Scientist: Which surface of the target, an EthD domain-containing protein from Actinomycetes, does this antibody Fv cover?

The target sequence: MPKGVLLVESRPSSPDRLDEFNKWYEEVHIPEVLALEGFVSARRLRPLDGDGPIVTIYDVDGEDLGAVASGLSSAARNGAFTWSDSMQMDPPPAMRFLEETPER

The starting Fv: VH: EVQLVQSGAEVKKPGESLKISCKGSGYTFTLYALGWVRQMPGKGLEWMGDILPVLSIAYYSEKFKVQVTISADKSISTAYLQWSSLKASDTAMYYCARPGRKKGKLEYYWGQGTLVTVSS VL: DIVMTQTPLSLSVTPGQPASISCRSSQSLLAANGRNLLHWYLQKPGQSPQLLIYEGSNRAEGVPDRFSGSGSGTDFTLKISRVEAEDVGVYYCMQTYGLTFTFGQGTKVEIK

The predicted pose of the binder on its target:
Amino acid sequence: MPKGVLLVESRPSSPDRLDEFNKWYEEVHIPEVLALEGFVSARRLRPLDGDGPIVTIYDVDGEDLGAVASGLSSAARNGAFTWSDSMQMDPPPAMRFLEETPER
Amino acid sequence: EVQLVQSGAEVKKPGESLKISCKGSGYTFTLYALGWVRQMPGKGLEWMGDILPVLSIAYYSEKFKVQVTISADKSISTAYLQWSSLKASDTAMYYCARPGRKKGKLEYYWGQGTLVTVSS
Amino acid sequence: DIVMTQTPLSLSVTPGQPASISCRSSQSLLAANGRNLLHWYLQKPGQSPQLLIYEGSNRAEGVPDRFSGSGSGTDFTLKISRVEAEDVGVYYCMQTYGLTFTFGQGTKVEIK
């Protein structure tokens, strides 16, 4: 089955709001995304050197990864996501939809 | 305050190209889908498609997917609707709209509309 | 695309009387989470559309309680308990269940 990821880079709105940001992300935002068809799991990564955005990787799986991506857009159109002001919005989060290469 | 401000009215001839715009302000432009709706003179509303700017992914109604292109420039918080070759049947009012949710309540913000007139 | 059918297409109402508009979809709009992805808009003369009712029965912010929505699945109704002069315009239902969104044809509401 075709596999891929949604790669998200995001930051807290300020350093003292990091715990609030992580809590909202893990308890509210990730569940909203994982409720969409084709989004299988999520994991969050922080920079080893302590500098840079938090990375959230959603594993995606589906017959048509384009349809999975369209489902994300449809959810946005339906107002499915609850945003938090504990997430930095200027600059906004960066996102990339990536498919797994066939083989090395 | 959320605002969607559209480009001004256009008068064009069949076969010409056109690109109209919708600038979003008062919110994080990249995180909200922004859609386009056509209303022909004296007719109802038709959803044409939308874009989620953070991914640069546009989705189209089947009727419109070969007729128009929807795009966005994130650096200036602006979405676009464009035709490569206008037809007289493209004469209409075009609205942009942004759905969202505030405190659990769905909301929609609409632009003021852009009147496009295509005539010989 | 999901087809949305409104009835009536035109409605002439004596002020203070009720009005009722029906919207039927070609397939169920009831999502797995229990939400009916059907919304009602009013377009007053010369204005952009404005949201009245979302997800079948919820009033949008600032919408008077004389507007109510009901129904589920494929059949939905918008009711105005007492029509006022400011309620004149064209009413549309819209589905957001599919990947493509569609409007009903519209119902023009006028005062007699």

Colleague: It covers a helix carrying Arg77, the following loop from Asn78 through Trp83 to Met89, and Met95 on a strand. I call antibody residues heavy or light, numbered sequentially along each chain; all others are the target's. Every structure and outcome here is a prediction, not an experimental result.

Scientist: Which direction does binding move with heavy Arg101 to Lys?

Colleague: Downward, in the prediction. In CDR-H3, the arginine rests against Gly79 and hydrogen-bonds to the backbone of Asn78 and Gly79. Lysine keeps the packing but neither bond, which probably explains the drop.

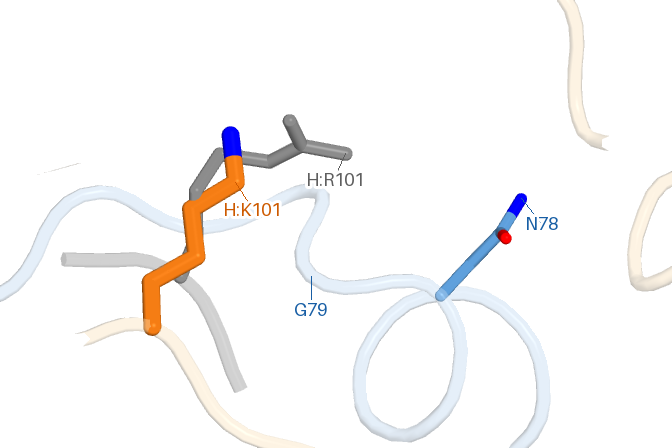
Heavy Arg101 to Lys beside Asn78 and Gly79, with the old side chain gray, the new one orange and target residues blue. Each close-up shows one of several predicted models, with close polar atoms joined by dashes; the text follows the consensus of the predictions, so the two can differ.

Scientist: Should light Thr96 to Tyr go into the affinity-maturation round?

Colleague: No; it is predicted to undermine binding. This CDR-L3 threonine hydrogen-bonds to Asn78 through both backbone and side chain. Tyrosine only leans on Asn78, so its bulk may disturb the bonding geometry.

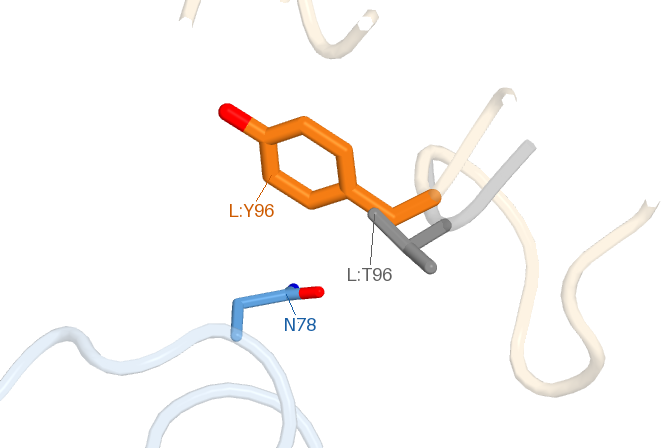
Light Thr96 to Tyr beside Asn78.

Scientist: Is the heavy Arg101 to Tyr mutant a better binder than the running best?

Colleague: No, it is modelled as poorer. The ring lies against Arg77, Asn78 and Gly79 without arginine's hydrogen bonds. Light Arg35 gains a bond to the Asn78 backbone, while heavy Leu52 loses Ala76. Broader packing seems an inadequate substitute here.

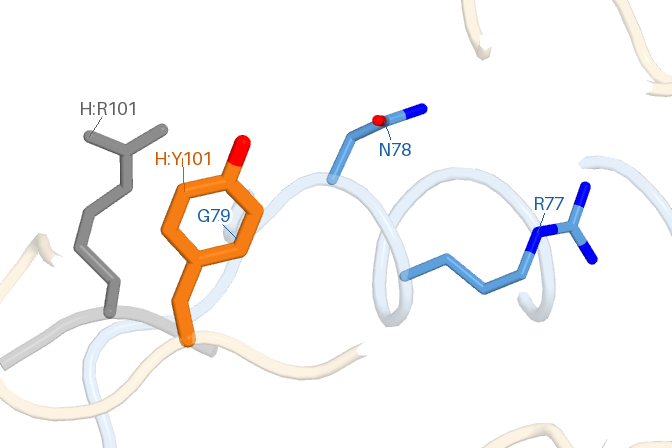
Heavy Arg101 to Tyr with Arg77, Asn78 and Gly79.

Scientist: Where does binding go with light Thr96 to Gly?

Colleague: Nowhere; predicted binding stays about flat, and the start remains the running best. Glycine loses the side-chain bond to Asn78 but, unlike tyrosine, keeps the backbone one, suggesting that bond matters more. New contacts elsewhere, including a hydrogen bond from the light Gly98 backbone to Ser74, may also compensate.

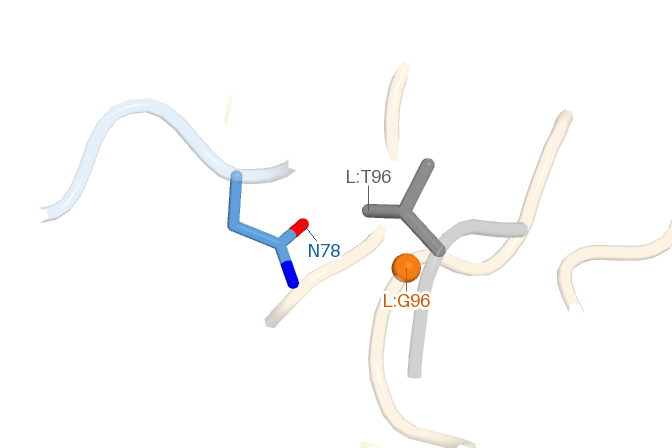
Light Thr96 to Gly next to Asn78.

Scientist: Does heavy Leu55 to Tyr belong in the maturation round?

Colleague: Yes; it is predicted to boost binding greatly, and this mutant becomes the running best. The CDR-H2 leucine touches Leu72 and Met95. Tyrosine keeps Met95, trades Leu72 for Pro92 and hydrogen-bonds to the Pro93 backbone. A ring tipped with a hydroxyl plausibly suits this nonpolar patch with its accessible backbone. Nearby, heavy Leu31 gains Asp85 and heavy Val54 gains Met89 and Pro92, while heavy Thr28 loses Met89 and heavy Leu52 loses Ala76.

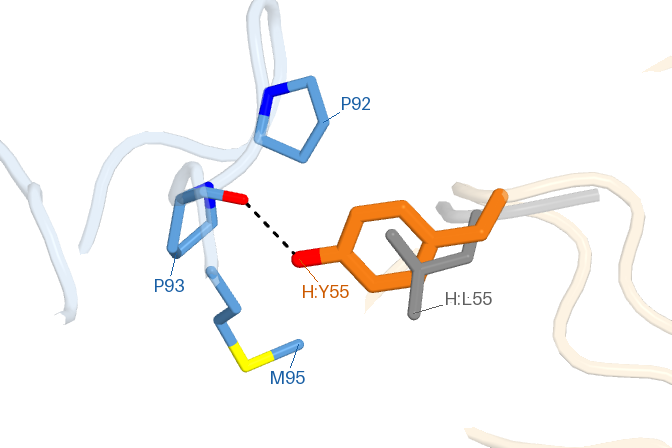
Heavy Leu55 to Tyr with Pro92, Pro93 and Met95, the old binder overlaid on the new pose.

Scientist: Does heavy Val54 to Gly make a better binder than that one?

Colleague: Yes, it is computed to bind better, and it is carried forward too. Valine presses against Met89 and Pro92, which glycine only grazes. However, heavy Thr30 now meets Met89, heavy Tyr55 settles against Pro93, and heavy Lys74, in the framework, forms a salt bridge with Asp90. Removing the branched side chain may let the surroundings fit more closely.

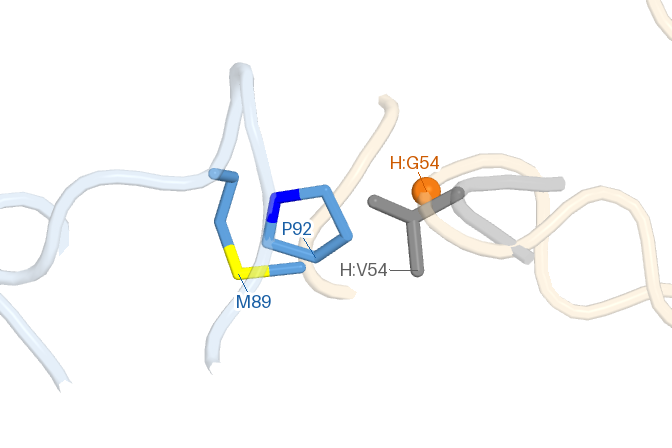
Heavy Val54 to Gly near Met89 and Pro92.

Scientist: Which way does binding move with heavy Tyr55 to Ala?

Colleague: Sharply downward, by prediction. Alanine has no lasting contact with the target, giving up Pro92, Pro93, Met95 and the hydrogen bond. That supports tyrosine as an anchor, though it does not separate the ring's contribution from the hydroxyl's.

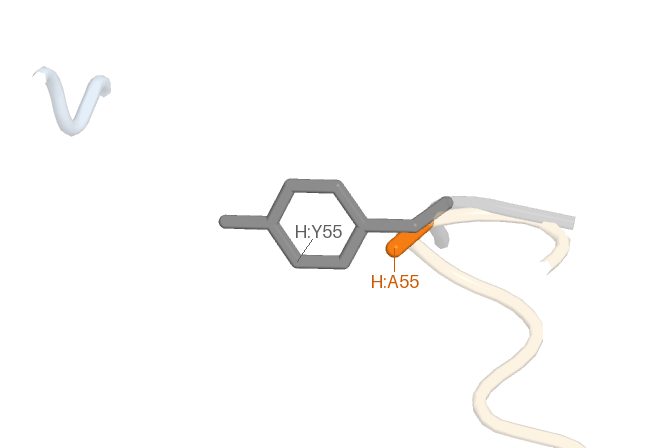
Heavy Tyr55 to Ala, the old binder overlaid on the new pose, with no target residue near enough to draw.

Scientist: Should heavy Arg101 to Lys go into the round on the present running best?

Colleague: Optional; predicted binding is essentially unaffected, so arginine stays. Here arginine touches Gly79 and bonds to its backbone only. Lysine instead makes a salt bridge with Glu32, bonds to the Ala80 backbone and touches Phe81. These alternative partners may explain why a mutation that hurts the starting design is tolerated here.

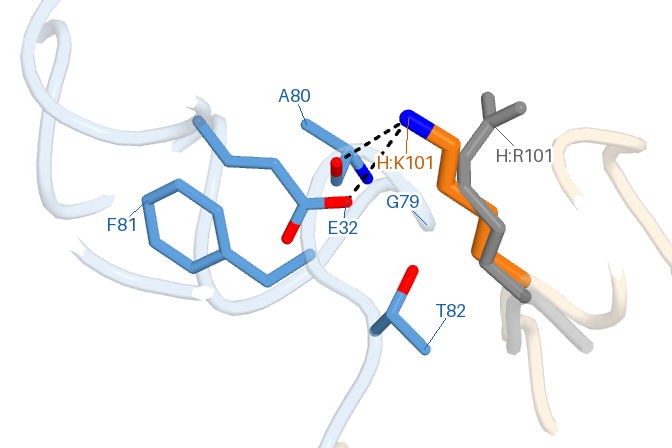
Heavy Arg101 to Lys among Glu32, Gly79, Ala80 and Phe81.

Scientist: Does the light Leu99 to Gln mutant bind better than the running best?

Colleague: No, they are modelled as on par. Both residues hydrogen-bond to Arg77 through their own backbone in CDR-L3. Glutamine adds contact with Ser70 and a bond to Ser73, perhaps only repaying the cost of taking its amide out of water.

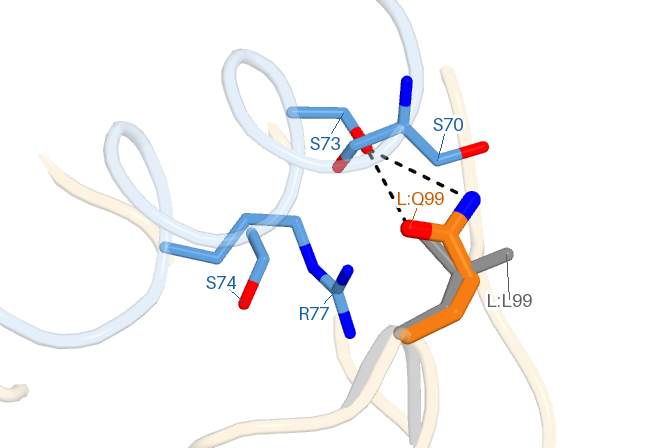
Light Leu99 to Gln with Ser70, Ser73, Ser74 and Arg77.

Scientist: How does binding shift with heavy Gly54 to Ala?

Colleague: It stays level in the prediction, and glycine is kept. Alanine rests on Pro92, where glycine scarcely reaches Pro92 or Met89. There appears to be room for a methyl group, while the larger valine fits less well.

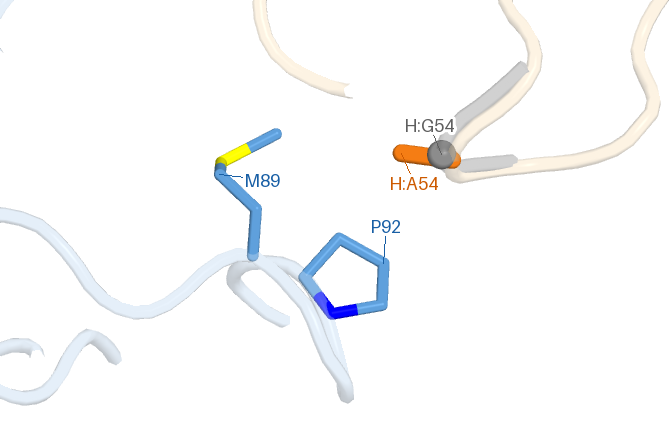
Heavy Gly54 to Ala near Met89 and Pro92.

Scientist: Is heavy Leu31 to Phe one for the maturation round?

Colleague: No; it is expected to weaken binding. This CDR-H1 leucine sits against Trp83, Ser84, Asp85 and Met89, with its backbone bonded to Trp83. Phenylalanine keeps all that and adds Met87, but heavy Thr30 loses Met89. Crowding is possible, though the contacts do not clearly explain the decline.

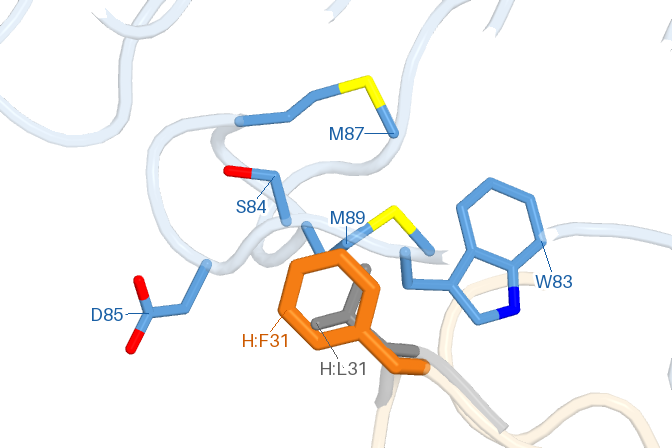
Heavy Leu31 to Phe with Trp83, Ser84, Asp85, Met87 and Met89.

Scientist: Is light Ala32 to His an improvement on the running best?

Colleague: No, their predicted binding is comparable. Alanine in CDR-L1 touches Glu37, and histidine reaches Leu36 as well. Covering more of this target loop apparently adds little.

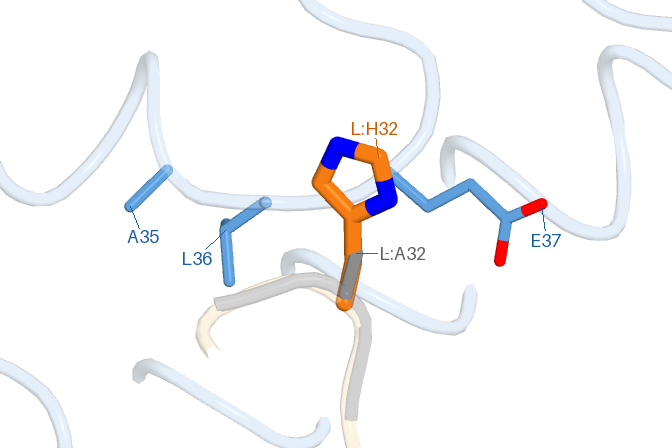
Light Ala32 to His beside Ala35, Leu36 and Glu37.

Scientist: Which direction does heavy Thr28 to Lys take binding?

Colleague: Neither; computed binding holds steady. The CDR-H1 threonine just brushes Asp85. Lysine lies along Asp85 and Met89 and bonds to the backbone of Asp85 and Met87. Immobilizing such a flexible side chain may cost about what those contacts return.

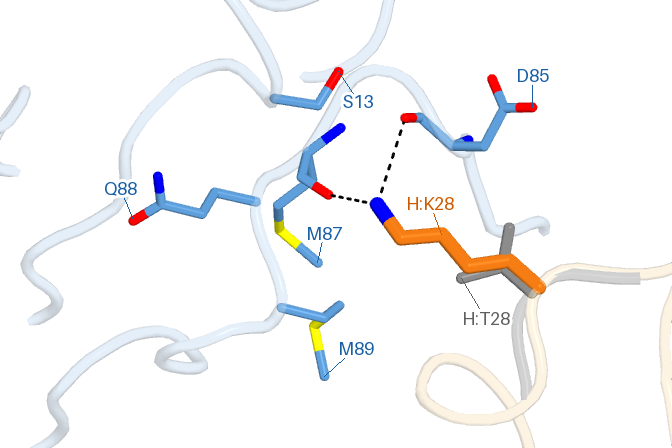
Heavy Thr28 to Lys near Asp85, Met87, Gln88 and Met89.

Scientist: Should the round include heavy Pro99 to Val?

Colleague: Optional; modelled binding hardly changes. Proline in CDR-H3 skims Arg77, Asn78 and Gly79, whereas valine packs against the last two. Light Asn33 and light Arg35 gain bonds to the backbone of Ala35 and Ala80 respectively, but light Thr96 loses its packing against Asn78. The changes may cancel.

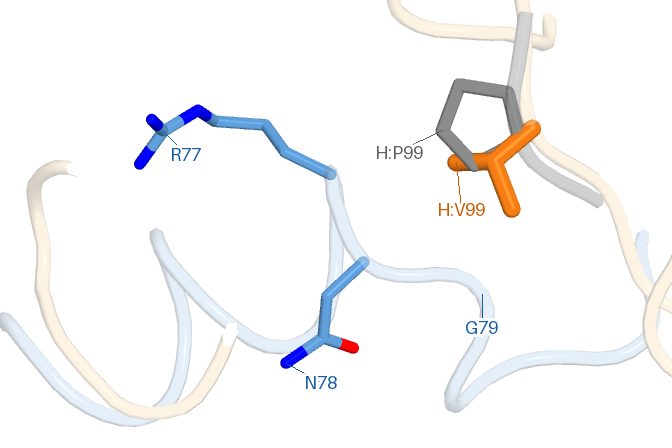
Heavy Pro99 to Val with Arg77, Asn78 and Gly79.

Scientist: Does the light Arg35 to Lys mutant outdo the running best?

Colleague: No, they are predicted to bind about equally. This CDR-L1 arginine has only a glancing contact with Ala80, and lysine has no persistent partner, so there is probably little to lose.

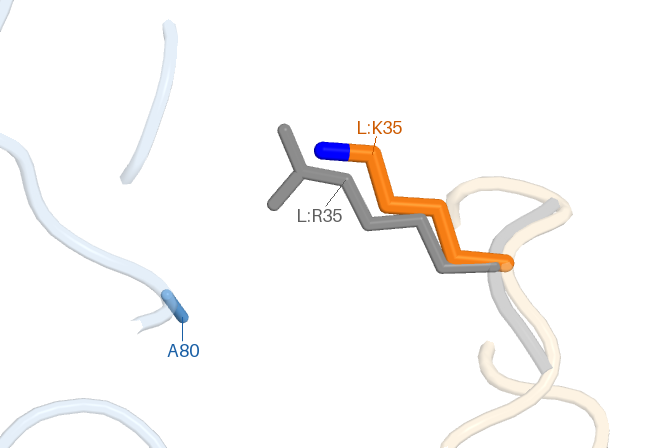
Light Arg35 to Lys near Ala80.

Scientist: Which design comes out best overall?

Colleague: The one combining heavy Leu55 to Tyr with heavy Val54 to Gly. It is predicted to bind far better than the start, and its interface is modelled with confidence.

Its sequence: VH: EVQLVQSGAEVKKPGESLKISCKGSGYTFTLYALGWVRQMPGKGLEWMGDILPGYSIAYYSEKFKVQVTISADKSISTAYLQWSSLKASDTAMYYCARPGRKKGKLEYYWGQGTLVTVSS VL: DIVMTQTPLSLSVTPGQPASISCRSSQSLLAANGRNLLHWYLQKPGQSPQLLIYEGSNRAEGVPDRFSGSGSGTDFTLKISRVEAEDVGVYYCMQTYGLTFTFGQGTKVEIK

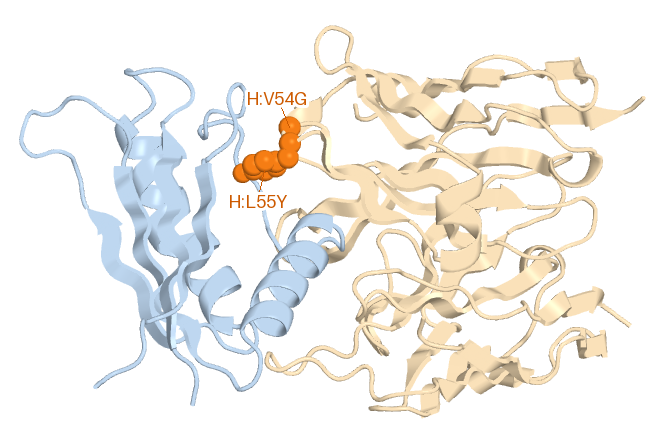
The whole final complex, with the target pale blue, the binder pale orange and the side chains that differ from the start as orange spheres.

Scientist: So what does this target want from a binder?

Colleague: Above all, the predictions favor tyrosine at heavy 55, against Pro92, Pro93 and Met95, with a small neighbor, glycine or alanine, at heavy 54. They prefer leucine to phenylalanine at heavy 31, on the Trp83 loop. Light 96 does best keeping its backbone bond to Asn78, as threonine and glycine do. Heavy 101 suits a long, positively charged hydrogen-bond donor, with arginine more dependable than lysine.

In the model, Arg77 is held by a salt bridge from heavy Asp50 and surrounded by heavy Ala33, heavy Leu52, heavy Tyr59 and light Phe101, though no mutant tests those positions.

The predictions argue against trimming heavy 55 to alanine, keeping valine at heavy 54, or placing tyrosine at light 96 or heavy 101. Extra contacts alone, as at heavy 28, light 32 and light 99, bring no clear predicted gain.